Scientist: The target is the substrate-binding subunit of an HI0074 family nucleotidyltransferase from Moorella stamsii, or possibly one domain of it.

Target sequence: MKRLWRSPFPSSCATIQRFEYTFELAWKLFRKVARIEGLEVNSPRQAIRAAYDAGLLEDIDLWFELLEDRNRTSHTYDESTANQVFESAGRLPAALRSAIKIIRHNYLR

Starting 77-residue minibinder: MSLKERVYREIEAFAGGNEIMAEALKSEYEDAEREEGEDDAAFFIFNLMGLLKSDDVNDLRRAYDKAEDLIRESRAQ

The two are predicted to dock like this:
């Protein structure tokens, strides 16, 4: 079931929307790779764990923090919550790019 | 067609009319381009989309090969 709640603030909305979609794409990517390797993965937490166990993630604690912040985007925001998500939004893109580079090396070579 | 135009075209095709997903992916490309350069950003975005569409190990390899081909085609103009 797809969650559609969004921030009412225009600049916050764009940043949070990006974080939500990028995180969703990231955990589904990890799920896809895990399933190709024969693992059953049915949640974002399981996908992150499987990716870490496969050596795809350098910092599993960062990814669990990103998951917690993604879960927060499903609630009504106050300024403090929005600032926490903004900080996470700054860290997600580089972490995802690193994971994709590792996947590339594992399969392209 | 420029590499950026090709990236945006592939993003729109992947998103299938989901404007919010398309905008998110374009933003990720633009940040990656600023931080790592045009080729690495295109690799990131093409590989992300290709891996998400893959069903087995051979599909993963084909997705990476396609990303390299798209970048090479844009450079060979």
């Amino acid at each position: 079931m797809k969650r559609l709640w969004r921030s009412p603030f225009p600049s916050s909305c764009a940043t949070i929307q990006r974080f939500e979609y990028t995180f969703e794409l990231a955990w589904k990517l990890f799920r896809k790779v895990a399933r190709i390797e024969g693992l059953e993965v049915n949640s974002p937490r399981q996908a992150i764990r499987a990716a870490y166990d496969a050596g795809l993630l350098e910092d599993i604690d960062l990814w669990f923090e990103l998951l917690e912040d993604r879960n927060r985007t499903s609630h009504t925001y106050d300024e403090s919550t929005a600032n926490q998500v903004f900080e996470s939004a700054g860290r997600l893109p580089a972490a995802l790019r690193s994971a994709i580079k590792i996947i590339r090396h594992n399969y392209l070579r | 067609m420029s590499l950026k135009e090709r990236v945006y075209r592939e993003i729109e095709a992947f998103a299938g009319g989901n404007e919010i997903m398309a905008e998110a992916l374009k933003s990720e490309y633009e940040d990656a381009e600023r931080e790592e350069g045009e080729d690495d950003a295109a690799f990131f975005i093409f590989n992300l989309m290709g891996l998400l569409k893959s069903d087995d190990v051979n599909d993963l390899r084909r997705a990476y090969d396609k990303a390299e081909d798209l970048i090479r085609e844009s450079r060979a103009q």

What is the site like?

Colleague: It is helical, with a hydrophobic patch around the target's Y21, L25, L29 and I100, bordered by basic R18, K32, R97 and R104. All structures and binding changes here are computed, not measured.

Scientist: Start with D65E and E68W together in binder helix 4. D65 has no steady contact, while E68 forms a salt bridge with target R104. What happens to the complex?

Colleague: It is predicted to weaken. Neither new residue holds a contact, and binder M21 leaves target Y21. The lost charge pair may matter, but the two substitutions can't be separated.

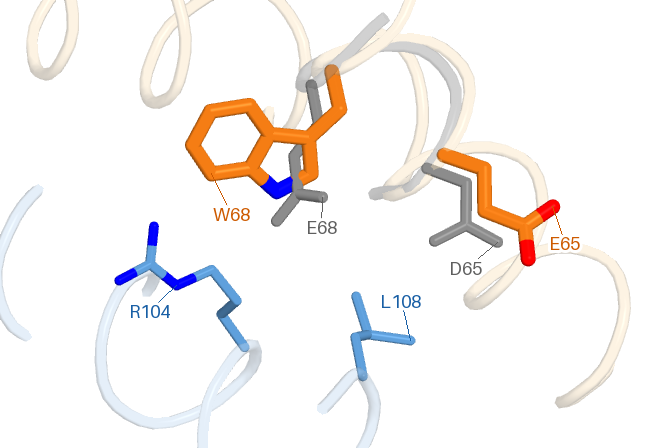
E68W and D65E with target R104 and L108, showing old side chains in gray, new ones in orange and target residues in blue. Throughout, dashed lines are the polar contacts of just the one model drawn; only those that persist from model to model count as bonds in the text.

Scientist: Loop residue S54 hydrogen-bonds to target K32 through its backbone. True or false: S54G binds less tightly than the starting design.

Colleague: True, in the prediction. The hydrogen bond survives, so contacts don't explain it. Glycine may make the loop too flexible.

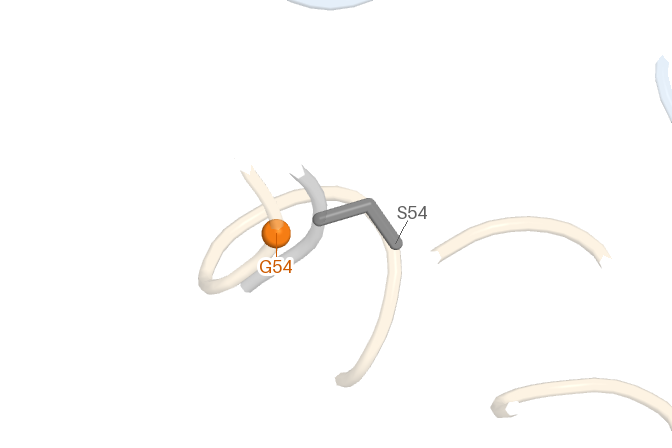
S54G, with no target residue close enough to draw.

Scientist: A32, in helix 2, just grazes target R97. Is A32Q a gain, a loss or neutral?

Colleague: A large predicted loss, with no reliable placement on the target. There may be too little room for glutamine.

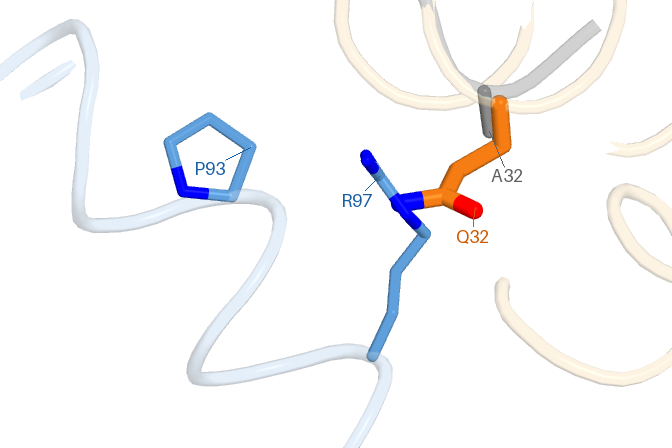
A32Q laid onto the earlier design's pose, with target P93 and R97.

Scientist: D55, in the loop, forms a salt bridge with target K32. What does D55W do?

Colleague: It sharply weakens predicted binding, leaving the pose uncertain. A bulky, uncharged ring is probably a poor replacement for the lysine's acidic partner.

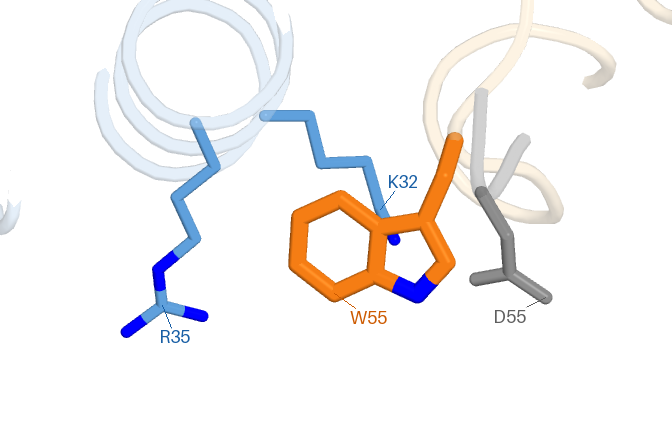
D55W with target K32 and R35.

Scientist: In helix 3, L51 touches target L29, and L52 touches target L25, K28 and L29. Does L51N with L52K bind less tightly?

Colleague: Yes, by prediction. The pose shifts: N51 hydrogen-bonds to target K32, while K52 lies against target Y21 and L25. Despite a new salt bridge from binder D40 to target R104, the pair likely gives up too much hydrophobic contact around L29.

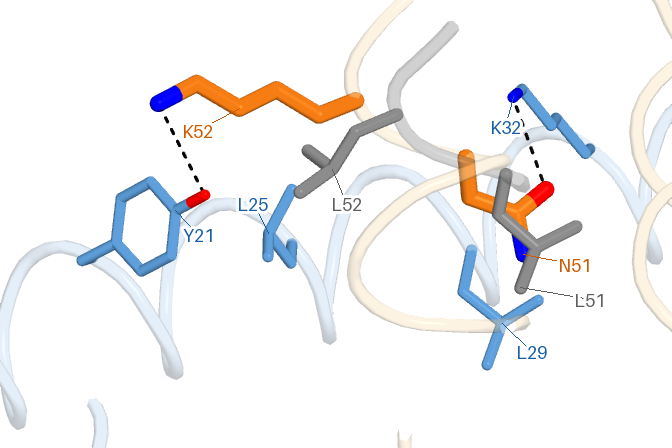
L51N and L52K with target Y21, L25, L29 and K32, the old binder laid onto the new pose.

Scientist: F44, also in helix 3, nestles against target L96, R97 and I100. How would you label F44Y?

Colleague: A large predicted loss, with no dependable pose. Tyrosine adds only a hydroxyl, which may be crowded or lack a hydrogen-bond partner in this largely nonpolar spot.

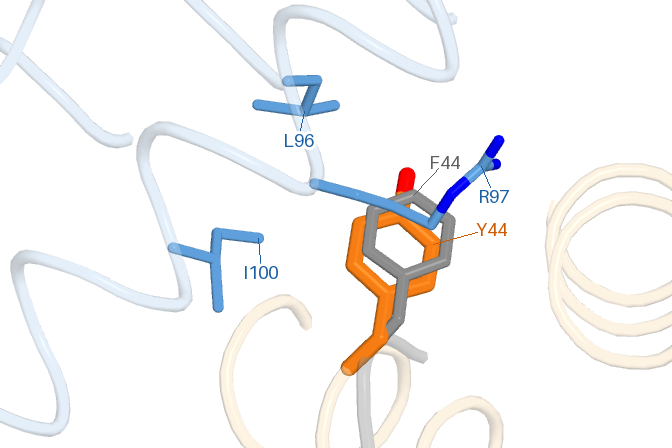
F44Y with target L96, R97 and I100.

Scientist: In helix 2, S27 touches target R18 and D31 forms a salt bridge with it. What do S27P and D31E do together?

Colleague: They greatly weaken the modelled complex, and its arrangement becomes uncertain. Proline disrupts helices, making it the likelier cause, though neither substitution is isolated.

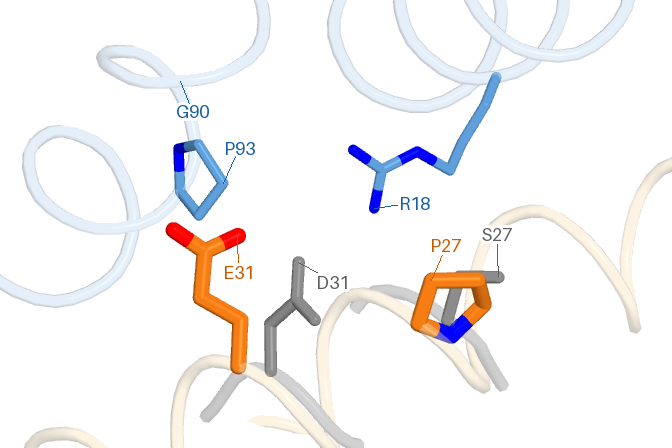
S27P and D31E with target R18, G90 and P93.

Scientist: D31Q alone removes the charge behind that salt bridge. True or false: it binds less tightly.

Colleague: False; it is predicted to bind more tightly and becomes the current lead. Q31 hydrogen-bonds to target R18 and also reaches P93. The longer side chain seems to add packing while keeping a polar link.

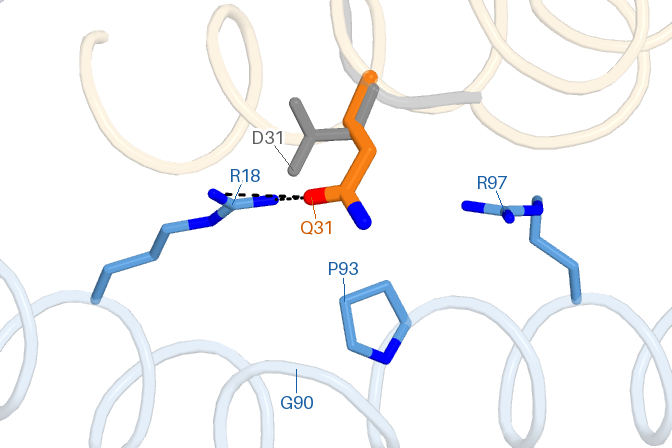
D31Q with target R18, G90, P93 and R97.

Scientist: With Q31 touching target R18 and P93, is Q31S a gain, a loss or neutral?

Colleague: A predicted loss, so Q31 stays. Serine only brushes target P93 and R97, while binder S27 loses its contact with target R18 and E28 its salt bridge. Serine is probably too short to link both sites.

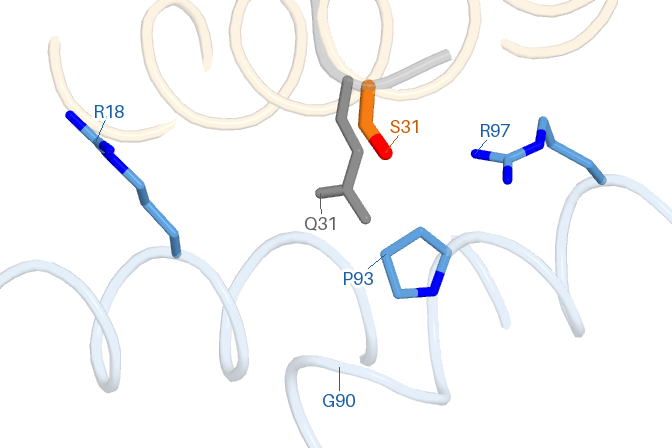
Q31S with target R18, G90, P93 and R97.

Scientist: L60, in helix 4, rests against target I36 and L108. How does L60K affect the complex?

Colleague: Predicted binding is much weaker, and no pose is trustworthy. Burying a charge between hydrophobic side chains is likely costly.

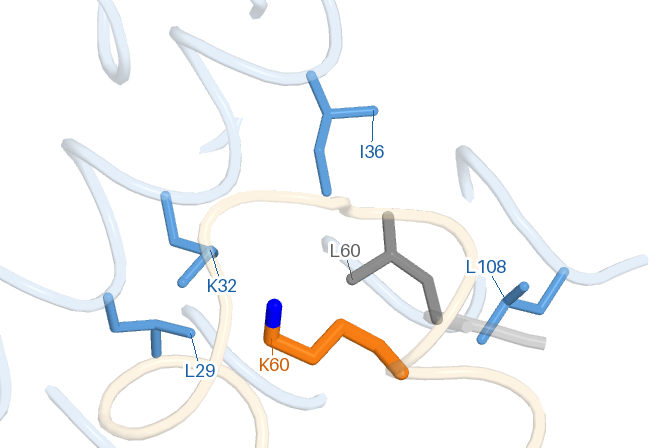
L60K laid onto the earlier design's pose, with target L29, K32, I36 and L108.

Scientist: I20, in helix 2, contacts target Q17 and Y21. Does I20G bind less tightly than the current lead?

Colleague: No, it is predicted to bind far more tightly and takes over as the current lead. Glycine hardly meets those residues, but binder N18 now touches and hydrogen-bonds to target Y21, and binder F14 reaches target L25. Removing bulk apparently lets other residues settle in.

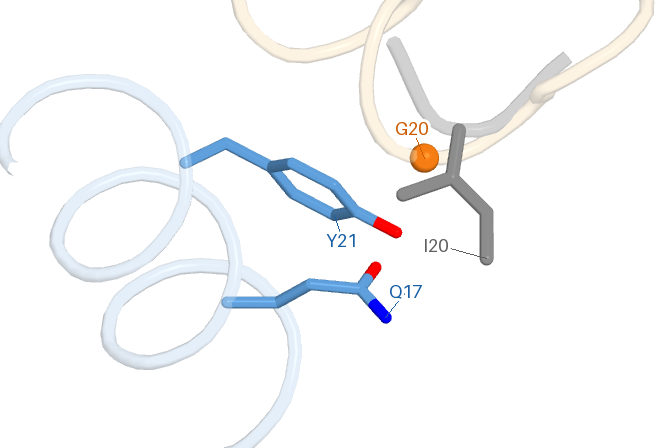
I20G with target Q17 and Y21.

Scientist: E28, in the same helix, forms a salt bridge with target R18, hydrogen-bonds to T22 and touches P93. Which label fits E28N?

Colleague: Neutral in the prediction, so E28 stays. N28 keeps only the T22 hydrogen bond. Binder S27 and Q31 lose links to target R18, and F14 leaves target L25. The contacts don't explain why this costs so little.

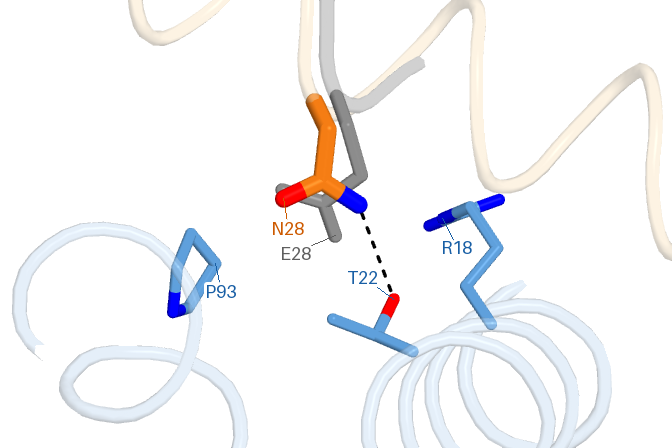
E28N with target R18, T22 and P93.

Scientist: A32 now sits against target R97. What does A32L do?

Colleague: It greatly weakens predicted binding. Leucine still touches R97, but binder E28, Q31 and E36 lose packing against target T22, P93 and R97, respectively. Since glutamine also fares badly, size is the likely problem.

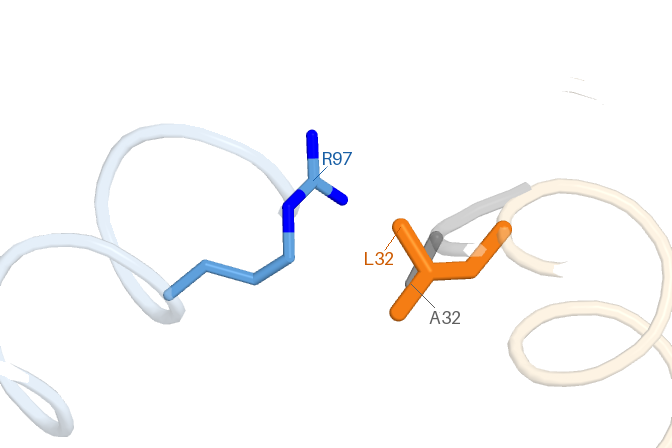
A32L with target R97.

Scientist: N47, in helix 3, only skims target I100. True or false: N47M binds less tightly.

Colleague: False; predicted binding is roughly equal, and the current lead stands. Methionine makes fuller contact with I100, perhaps adding little because binder F44 and L48 already cover it.

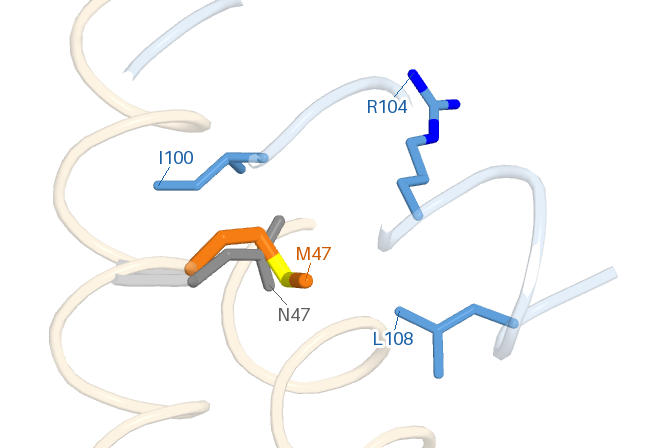
N47M with target I100, R104 and L108.

Scientist: S27 touches target R18, and E28 engages target R18, T22 and P93. Gain, loss or neutral for S27A with E28N?

Colleague: Neutral by prediction, so neither is kept. A27 still meets R18, and N28 holds T22 and P93. Binder F14 loses its contact and Q31 its hydrogen bond, but binder E23 forms a salt bridge with R18, which may compensate.

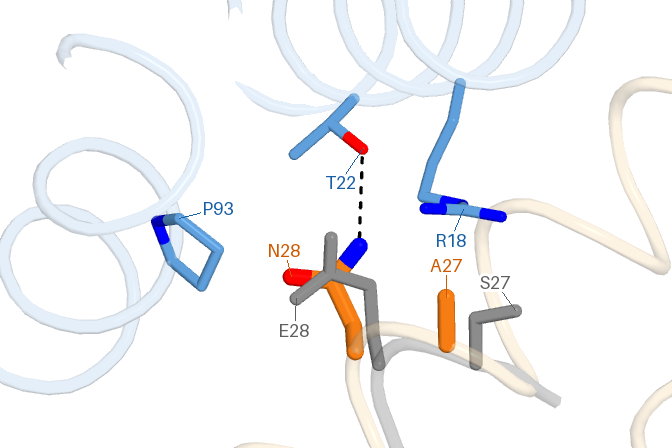
S27A and E28N with target R18, T22 and P93.

Scientist: E23, in helix 2, has no steady contact, and L51 touches target L29. What do E23D and L51I do?

Colleague: They strengthen the modelled complex, making this variant the current lead. D23 still has no steady contact, I51 keeps target L29, and binder L48 now reaches it too. Branched isoleucine may improve the fit, but neither substitution can be credited alone.

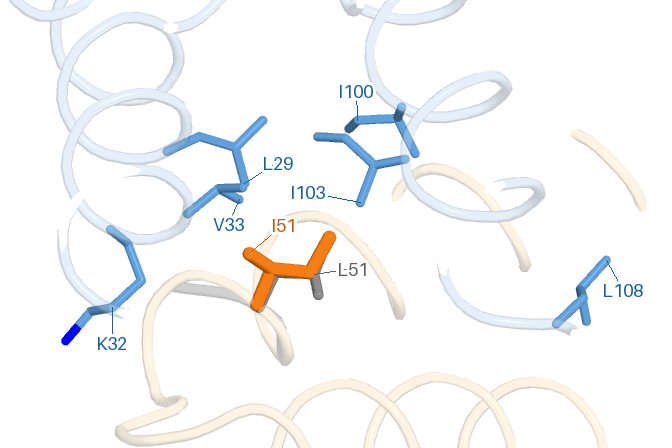
L51I with target L29, K32, V33, I100, I103 and L108.

Scientist: Y64, in helix 4, lies against target R104 and L108. Does Y64H bind less tightly?

Colleague: No, predicted binding is about the same, and Y64 stays. Histidine keeps only L108, suggesting that the R104 contact contributes little here.

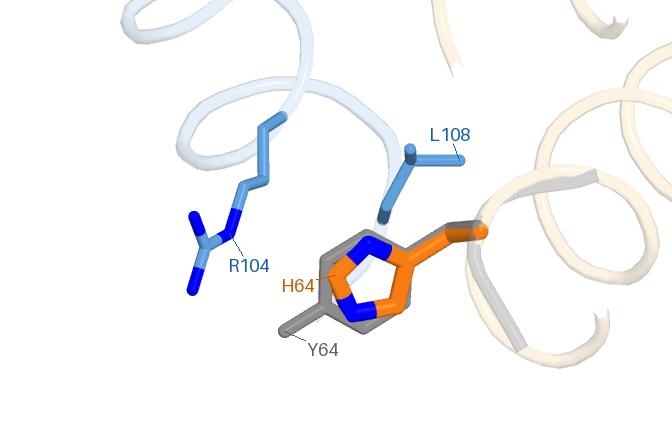
Y64H with target R104 and L108.

Scientist: Which design comes out best overall?

Colleague: The one carrying I20G, E23D, D31Q and L51I. It is predicted to bind far better than the start, with a confidently modelled interface.

Final sequence: MSLKERVYREIEAFAGGNEGMADALKSEYEQAEREEGEDDAAFFIFNLMGILKSDDVNDLRRAYDKAEDLIRESRAQ

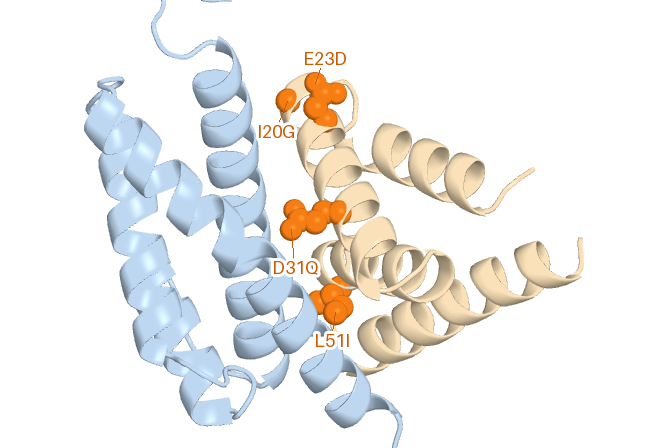
The final complex, with the target pale blue, the binder pale orange and side chains that differ from the start as orange spheres.

Scientist: So what does this target want from a binder?

Colleague: The predictions favor hydrophobic side chains at binder positions 44, 48, 51, 52 and 60, covering the target's L25, L29, I36, L96 and I100. Around them, they favor acidic partners for basic residues: binder D55 for target K32, and probably E35 and E36 for target R97, though those two are untested. Position 31 does best with glutamine, spanning target R18 and P93.

Small residues suit two places: glycine at binder position 20, which seems to let N18 and F14 engage, and alanine at 32. Positions 28, 47 and 64 tolerate the alternatives tried.

The predictions argue against bulk at 32, tyrosine at 44, glycine at 54, tryptophan at 55 and lysine at 60. On evidence from paired substitutions only, also avoid proline at 27, polar residues at 51 and 52, and tryptophan at 68.